# A nanobody against bacterial MutS

The starting design is a nanobody that lies across a largely helical face of MutS, a bacterial DNA mismatch repair protein.

Target sequence: MMNNIAKFLINGTLDLHTFHPSDVKALVPDYLIECKKIGIYDVRIIHGKGTGVLRGIVHSVLSELSYVAHFQLAGESEGAWGATLVTLKRIASP

Starting nanobody: DVQLVESGGGLVQPGGSLRLSCAASESIAGIRLLAWYRQGPGEQRELVAVILATGKEIYADSVKGRFTISRDNAKNMVYLLMSNLRPEDTAVYYCNRMGYEPWGQGTQVTVSS

Here is the predicted structure of the unmutated complex.
Amino acid sequence: MMNNIAKFLINGTLDLHTFHPSDVKALVPDYLIECKKIGIYDVRIIHGKGTGVLRGIVHSVLSELSYVAHFQLAGESEGAWGATLVTLKRIASP
Amino acid sequence: DVQLVESGGGLVQPGGSLRLSCAASESIAGIRLLAWYRQGPGEQRELVAVILATGKEIYADSVKGRFTISRDNAKNMVYLLMSNLRPEDTAVYYCNRMGYEPWGQGTQVTVSS
């Protein structure tokens, strides 16, 4: 079942749940950088519920990025969900 | 803004091949991420393949081994070579800078006997 968390400010979605975990390390940082450049600061990364391997890699990558303000597993209090919600630090004014 | 225009779609039999093209209105040499998405009937748009500025290619599991994404910076083109096509690959295919609006019109691929 899709995560039912509704946020008015979710304006970017990256669905990786059908991708091999080894491929996502390079993709996630670059996707978030491009989102930030165009003013998208609230991103949903869909990694699936599976064995948690992809989720773990996504969380590990996110924890190392200086431009990520915070992230949380959607619906964690009700069990694991297939998505992580990411808030990026705001873009510097031009 | 960079405009991306998809072409090359069509009707093809199962097992067939097709090459999609994506023409950019400006240089793509500095664009970090270029991607193909697809949207089947009644479905949400899904990521199919990504090519990074470094040339690294990343694929959804459902198309790995059958699809090849490439970019030609000199011609400002992105391509998706699709082989061994299946009815499940039927969709409108979109080229995009991952997270950029607006989306192009897309190009229809129909795999049917």

Residues are numbered sequentially along each chain, not by an antibody scheme. In CDR1, Arg32 and Leu33 sit against the target's helix around Asp30. In CDR2, Val50 and Ile58 cover target Leu27, while in CDR3 Met98 reaches target Tyr31 and Tyr100 meets target Ile38. Framework residues rest on the target's loop at Phe19.

Nothing here is measured in a laboratory: the structures are predicted, and each effect is judged by a computed score for the interface. Every step makes substitutions in the nanobody's best design so far, called the parent.

## CDR1 and CDR2 along the helices

Step 1 is Ile58→Lys, in CDR2, where the isoleucine packs against target Phe19, Asp23 and Leu27. The substitution is predicted to destabilize the complex greatly, and no reliable pose emerges. Despite the nearby aspartate, a charged group probably suits the hydrophobic patch of Phe19 and Leu27 poorly.

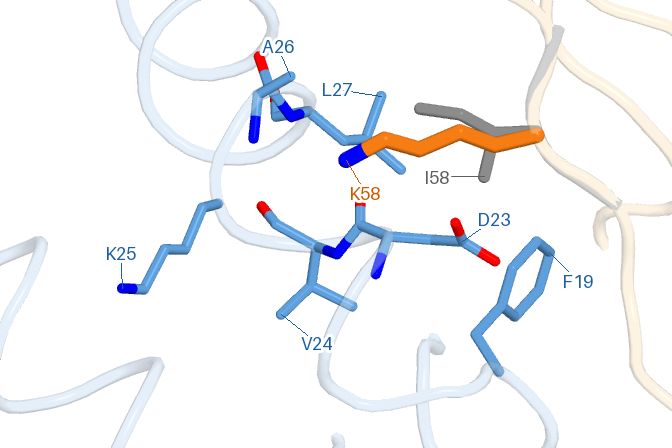
Ile58→Lys near target Phe19, Asp23 and Leu27, with the old side chain gray, the new one orange and target residues blue. Only one of the repeated predictions is pictured each time, with dashes for its possible hydrogen bonds; some don't hold up in repeat predictions, and the text doesn't count them.

Step 2 pairs Leu33→Ser with Ile58→Phe. Leu33 touches target Asp30 and Tyr31, and Ile58 holds the patch just described. The pair is far inferior by the score, with no dependable placement. Serine may offer too little packing surface, or phenylalanine too much bulk.

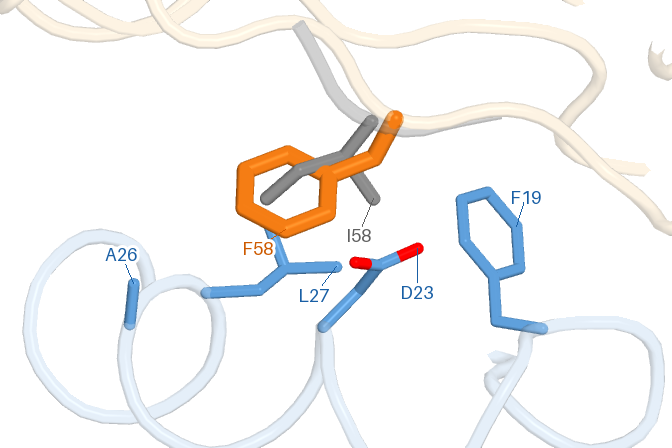
Ile58→Phe beside target Phe19, Asp23 and Leu27.

Step 3 tries Leu33→Ile alone, at the same contact with target Asp30 and Tyr31. It is predicted to strengthen binding, and the variant becomes the parent. Ile33 keeps those partners and adds target Glu34. The pose shifts, bringing the nanobody's Leu52 onto target Leu27 and its Lys56 onto target Asp23. Since the two side chains are isomers, the gain probably comes from shape: isoleucine branches closer to the backbone.

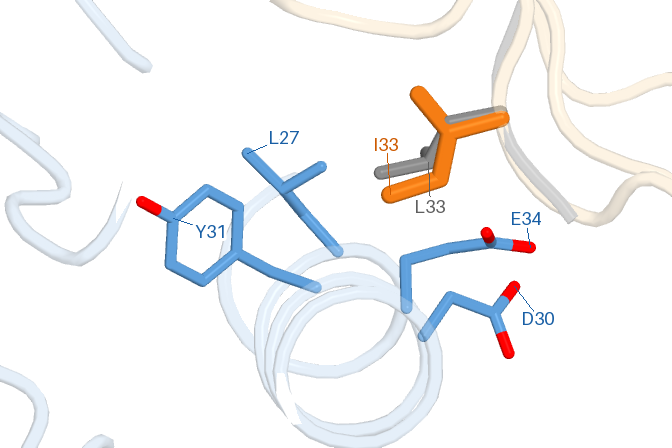
Leu33→Ile among target Leu27, Asp30, Tyr31 and Glu34.

Step 4 combines Arg32→Asn, Ile33→Leu and Ile58→Val. Arg32 forms a salt bridge with target Asp30 and packs along that helix, the nanobody's Ile33 touches target Asp30, Tyr31 and Glu34, and Ile58 meets target Phe19 and Asp23. The combination is predicted to weaken binding. Asn32 retains a backbone hydrogen bond to target Glu34 but has no contact with Asp30, and the contacts that Leu52 and Lys56 gained in step 3 disappear as the pose moves. Leu33 and Val58 keep their predecessors' partners, so no single cause stands out.

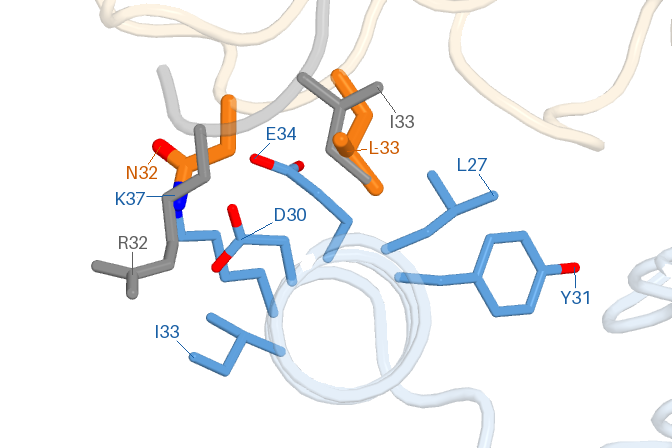
Arg32→Asn and Ile33→Leu facing target Asp30, Tyr31, Glu34 and Lys37.

Step 5 makes Arg32→Asn, Lys56→Arg and Met98→Leu. In the parent, Arg32 and Lys56 form salt bridges with target Asp30 and Asp23 respectively, and Met98 lies against target Tyr31. Together they are predicted to stabilize the complex, and all three are carried forward.

Asn32 now hydrogen-bonds to both target Asp30 and Lys37, as a neutral amide can between opposite charges. Arg56 keeps the salt bridge and adds a hydrogen bond to the backbone of target Ser22. Leu98 packs against target Phe8, Ile10, Tyr31 and Glu34, and its backbone pairs with that of Ile10. In the shifted pose, the nanobody's Ile33 and Val50 also reach target Phe8. Engaging this loop plausibly helps, although the credit cannot be divided.

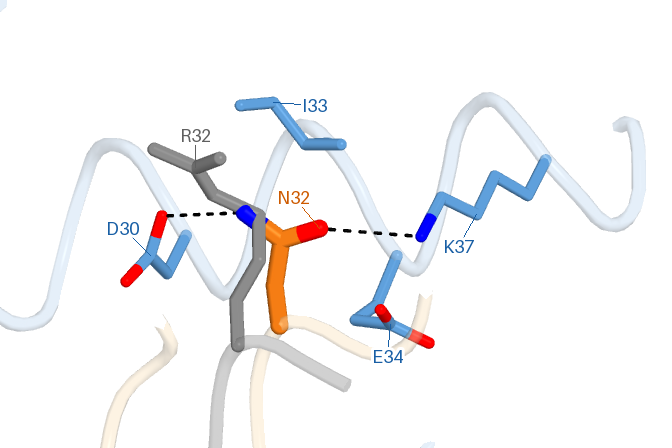
Arg32→Asn near target Asp30, Ile33, Glu34 and Lys37.

Step 6 applies Ile33→Leu and Ile58→Val. The nanobody's Ile33 now spans target Phe8, Asp30, Tyr31 and Glu34, and Ile58 touches target Phe19, Asp23 and Leu27. By the score, the variant is far inferior. Leu33 holds only Tyr31, and Val58 falls short of Leu27. The pose moves, breaking the hydrogen bonds from Asn32 to target Asp30 and from framework Tyr37 to the backbone of target Phe8. Two conservative changes seem enough to loosen the fit.

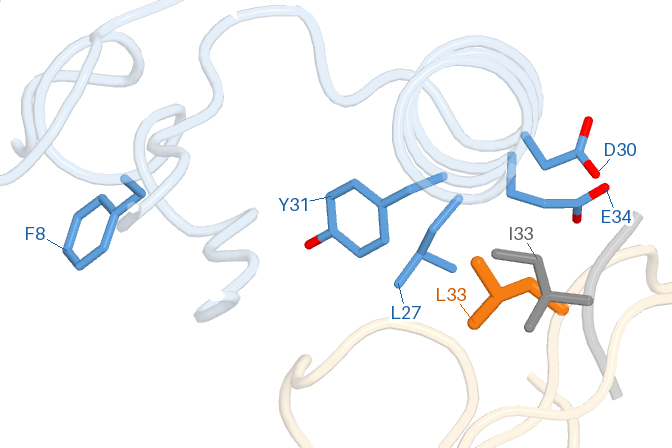
Ile33→Leu near target Phe8, Asp30, Tyr31 and Glu34.

## Around the target's Phe8 and Ile10

Step 7 introduces Val50→Phe, Leu52→Asn and Tyr100→Trp. Val50 rests on target Phe8, Leu52 on target Ala26 and Leu27, and Tyr100 on target Ile10. Binding is predicted to weaken sharply, and the nanobody finds no convincing position. The larger rings may crowd the loop, and asparagine is a poor match for a hydrophobic surface.

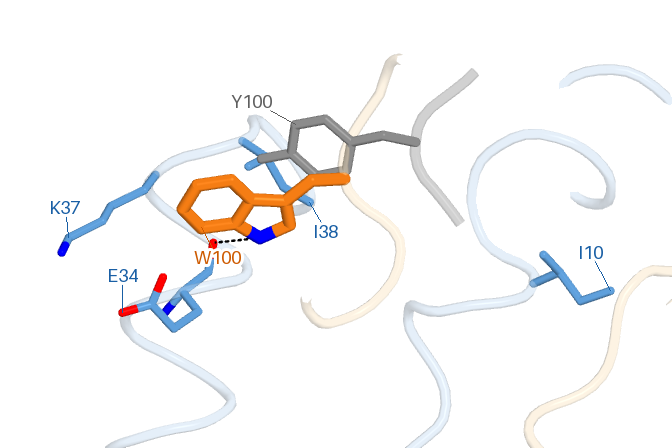
Tyr100→Trp near target Ile10, Glu34, Lys37 and Ile38.

Step 8 joins Ile33→Leu, at the contact with target Phe8 and the helix, to Tyr100→Val, at the contact with target Ile10. The pair is predicted to destabilize the complex severely. Leu33 stays on the helix and picks up target Leu27 but lets go of Phe8. Val100 has no steady partner, and Leu98 loses target Glu34. The missing Phe8 contact may contribute, though neither substitution is isolated here.

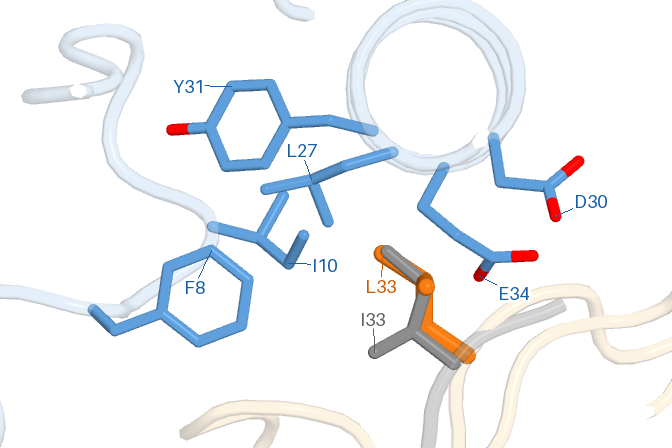
Ile33→Leu with target Phe8, Ile10, Leu27 and Tyr31.

Step 9 makes Ile33→His, Val50→Met and Leu98→Tyr, replacing aliphatic residues that all touch target Phe8. The result is far inferior by the score, and its pose is uncertain. Longer or more polar side chains may not fit together around that ring.

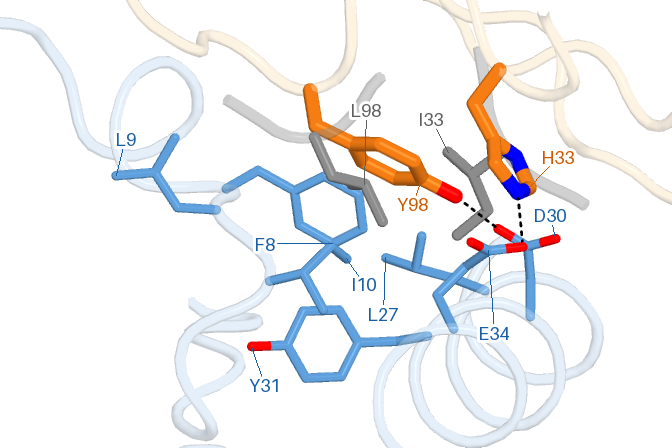
Leu98→Tyr and Ile33→His around target Phe8, Ile10 and Tyr31.

Step 10 brings Ala53→Leu, Leu98→Gln and Gly99→Phe. Ala53 grazes target Asp30, Leu98 sits between the target's Ile10 loop and Tyr31, and Gly99 just brushes target Phe8 and Leu9. The set is predicted to weaken binding greatly, leaving no trustworthy pose. Light contact need not mean spare room, and replacing glycine could strain the backbone beside the pairing with Ile10.

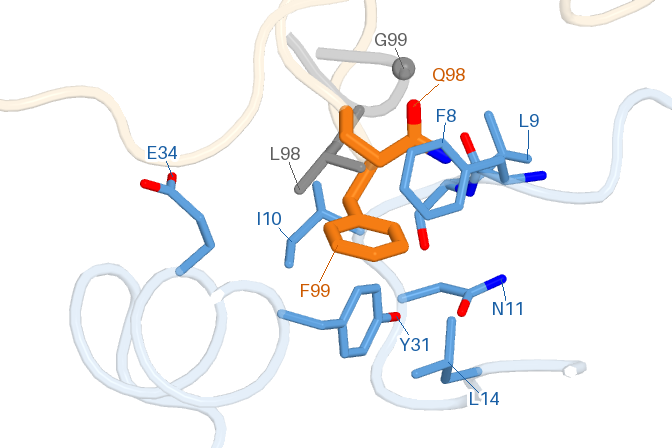
Leu98→Gln and Gly99→Phe beside target Phe8, Leu9 and Ile10.

## CDR1 and its neighbors

Step 11 isolates Ile33→Leu, where the isoleucine links target Phe8 to Asp30, Tyr31 and Glu34. On its own, the substitution is predicted to destabilize the complex. Leu33 keeps only Asp30 and Tyr31, and the pose shifts. Asn32 loses target Asp30, and the backbone of the nanobody's Gly30 loses its hydrogen bond to target Lys37. Read with step 3, this suggests that isoleucine's shape helps seat the whole of CDR1.

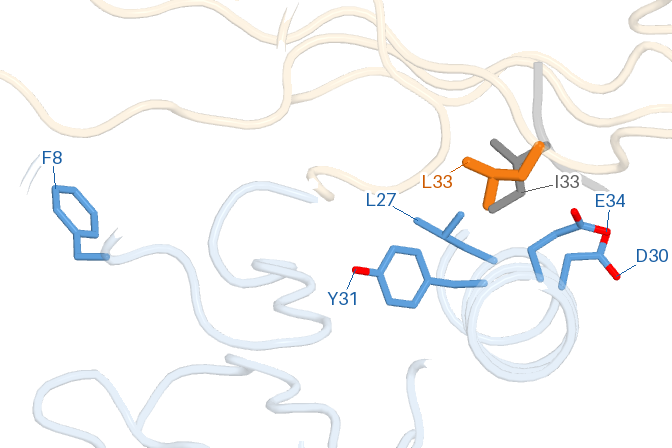
Ile33→Leu between target Phe8 and the helix bearing Asp30, Tyr31 and Glu34.

Step 12 couples Ile31→Leu with Val50→Gly. Ile31 makes only glancing contact with target Glu34 and Lys37, while Val50 packs on target Phe8. The variant is far inferior by the score and cannot be placed with confidence. Glycine removes the side chain that meets Phe8, but a change in the shape of CDR1 could also be responsible.

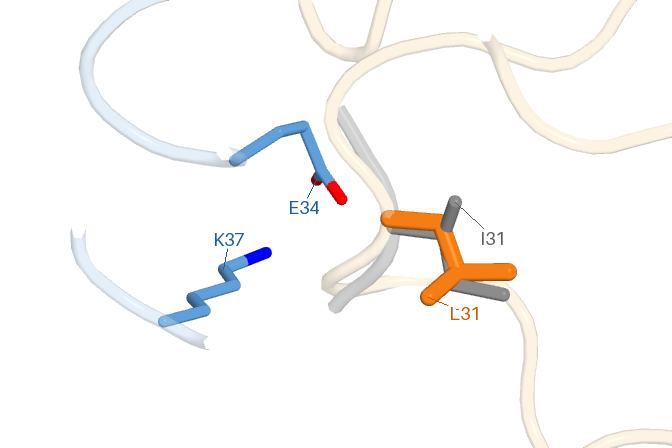
Ile31→Leu near target Glu34 and Lys37.

Step 13 tests Ile31→Asn alone, at that same glancing contact. It is predicted to weaken binding considerably. Asn31 touches the target as lightly as isoleucine does, yet the pose shifts, Gly30 loses target Lys37, and Asn32 loses target Asp30. Ile31 may therefore support the loop that presents its neighbors.

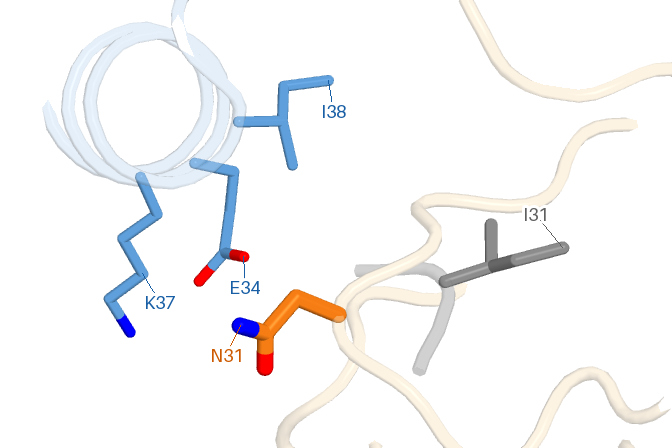
Ile31→Asn beside target Glu34, Lys37 and Ile38.

## CDR3 and the adjoining surface

Step 14 is Tyr100→Phe, which removes the hydroxyl from a ring lying on target Ile10. The complex is predicted to be much less stable. In an altered pose, Phe100 packs against target Tyr31, Cys35, Ile38 and Ile40, while the nanobody's Ile33, Tyr37 and Leu47 all release target Phe8. The more hydrophobic ring appears to settle on another patch at the expense of the existing interface.

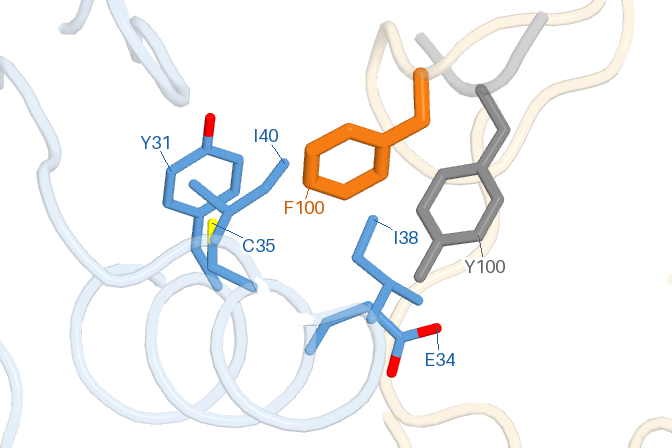
Tyr100→Phe among target Tyr31, Cys35, Ile38 and Ile40.

Step 15 combines Ile33→Pro with Arg97→Lys. The isoleucine lies between target Phe8 and the helix, and Arg97 forms a salt bridge with target Glu34, close to the like charge of target Lys37. The score rates the pair far inferior, and no firm pose results. Proline may distort CDR1, while lysine keeps the charge but may miss the geometry of arginine's salt bridge.

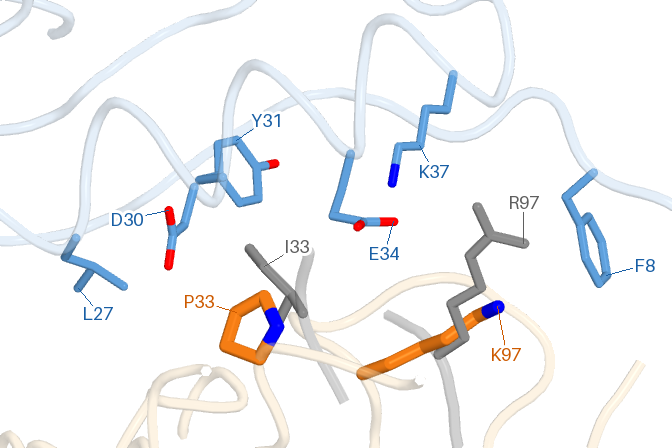
Ile33→Pro and Arg97→Lys near target Phe8, Tyr31, Glu34 and Lys37.

Step 16 makes Leu52→Phe, Leu98→Ser and Tyr100→Arg. Leu52 covers target Ala26 and Leu27, and both CDR3 residues touch target Ile10. These substitutions are predicted to destabilize the complex greatly, with no credible placement. Phenylalanine might crowd the helix, or arginine might sit badly near target Lys37, but without a pose these remain guesses.

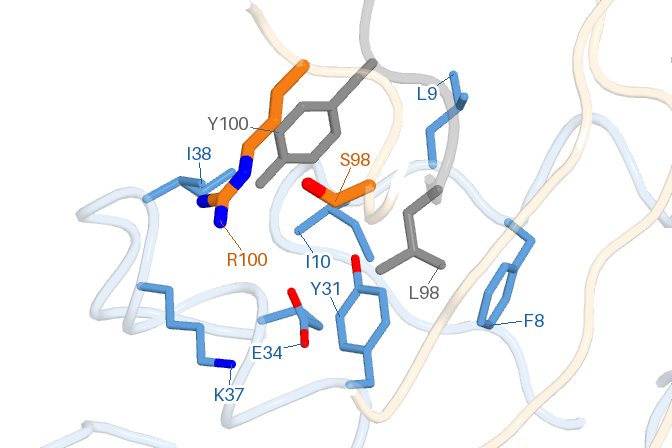
Leu98→Ser and Tyr100→Arg near target Phe8, Ile10, Glu34 and Lys37.

Step 17 pairs Leu98→Lys with Tyr100→Ala. Leu98 packs on target Phe8, Ile10, Tyr31 and Glu34 and bonds to the Ile10 backbone, and Tyr100 also leans on Ile10. The variant is superior by the score and becomes the parent. Lys98 keeps the backbone hydrogen bond and the packing on Ile10, while Ala100 has no lasting contact. The contacts do not explain the gain, but they suggest that backbone pairing matters more at position 98 than broad packing.

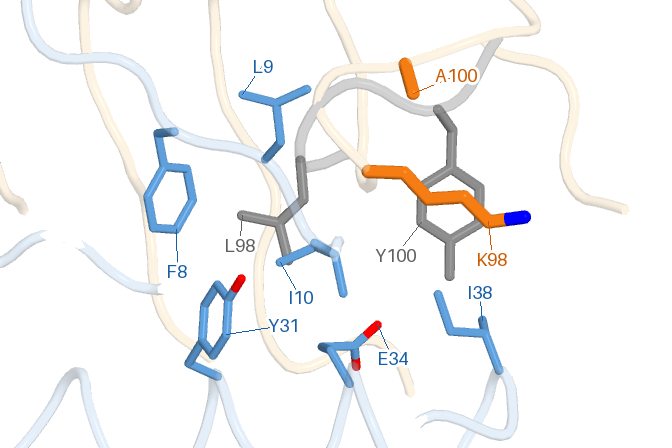
Leu98→Lys and Tyr100→Ala near target Phe8, Ile10, Tyr31 and Glu34.

## The Phe19 and Leu27 patch

Step 18 isolates Ile58→Val, shortening the side chain that touches target Phe19, Asp23 and Leu27. Binding is predicted to weaken. Val58 retains Phe19 and Asp23 but no longer reaches Leu27, so isoleucine's extra carbon probably completes the packing across this patch.

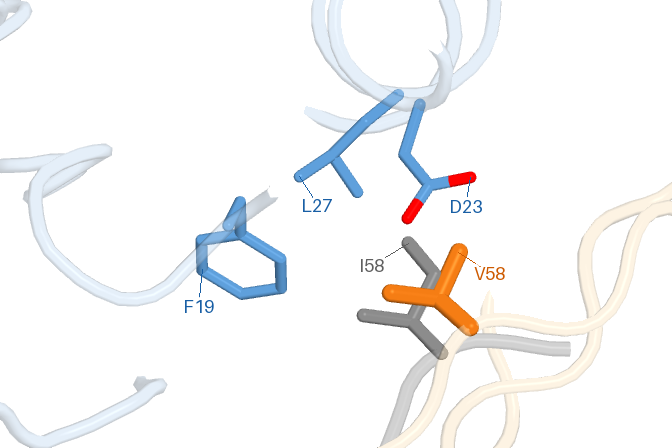
Ile58→Val against target Phe19, Asp23 and Leu27.

Step 19 combines Ile33→Leu, Ile58→Val and Ala100→Val. The isoleucines contact the target's Phe8 and Phe19 patches respectively, and Ala100 has no steady partner. This variant is far inferior by the score and lacks a reliable pose. The first two substitutions are each unfavorable alone and their costs may add up, while the part played by Val100 is unknown.

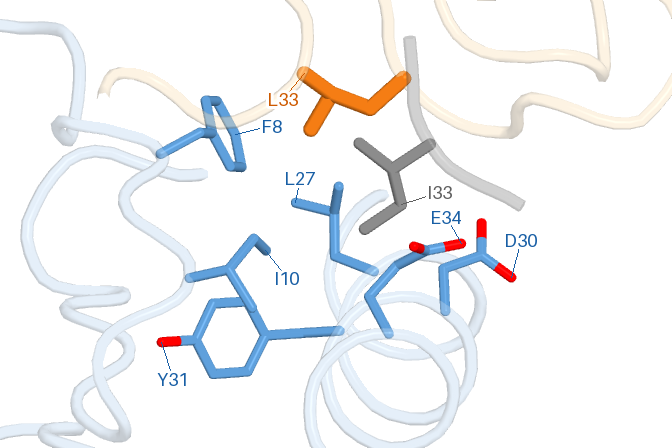
Ile33→Leu near target Phe8, Leu27, Asp30 and Tyr31.

## The whole interface

The best design is that of step 17, carrying Arg32→Asn, Leu33→Ile, Lys56→Arg, Met98→Lys and Tyr100→Ala. It is far superior to the start by the score, and its interface is predicted with confidence.

Final nanobody: DVQLVESGGGLVQPGGSLRLSCAASESIAGINILAWYRQGPGEQRELVAVILATGREIYADSVKGRFTISRDNAKNMVYLLMSNLRPEDTAVYYCNRKGAEPWGQGTQVTVSS

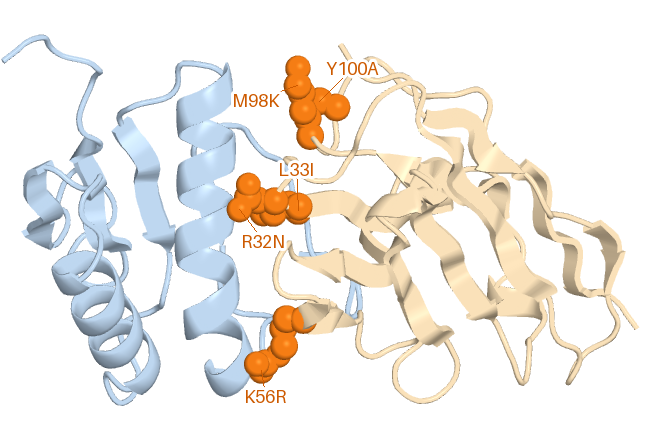
The final complex, with the target pale blue, the nanobody pale orange and the side chains that differ from the start as orange spheres.

The predictions favor a binder with closely fitted aliphatic side chains on two patches. Isoleucine at position 33 joins target Phe8 to the helix at Tyr31, with Leu47 and Val50 also on Phe8. Isoleucine at 58 spans target Phe19 and Leu27, with Leu52 alongside. These two isoleucine preferences have the firmest support, because single substitutions test them.

Polar contacts surround this packing in the favored model: Asn32 between target Asp30 and Lys37, Arg56 at target Asp23, Arg97 at target Glu34, and Tyr37 on the backbone of target Phe8. CDR3 pairs its backbone with target Ile10, and does best with lysine at 98 and alanine at 100, a choice tested only as a pair.

The predictions disfavor leucine at 33, valine or lysine at 58, asparagine at 31 and phenylalanine at 100. Combinations that add bulk around target Phe8 also fare poorly, as do changes that pull CDR1 off the helix or draw the nanobody away from the Phe8 loop.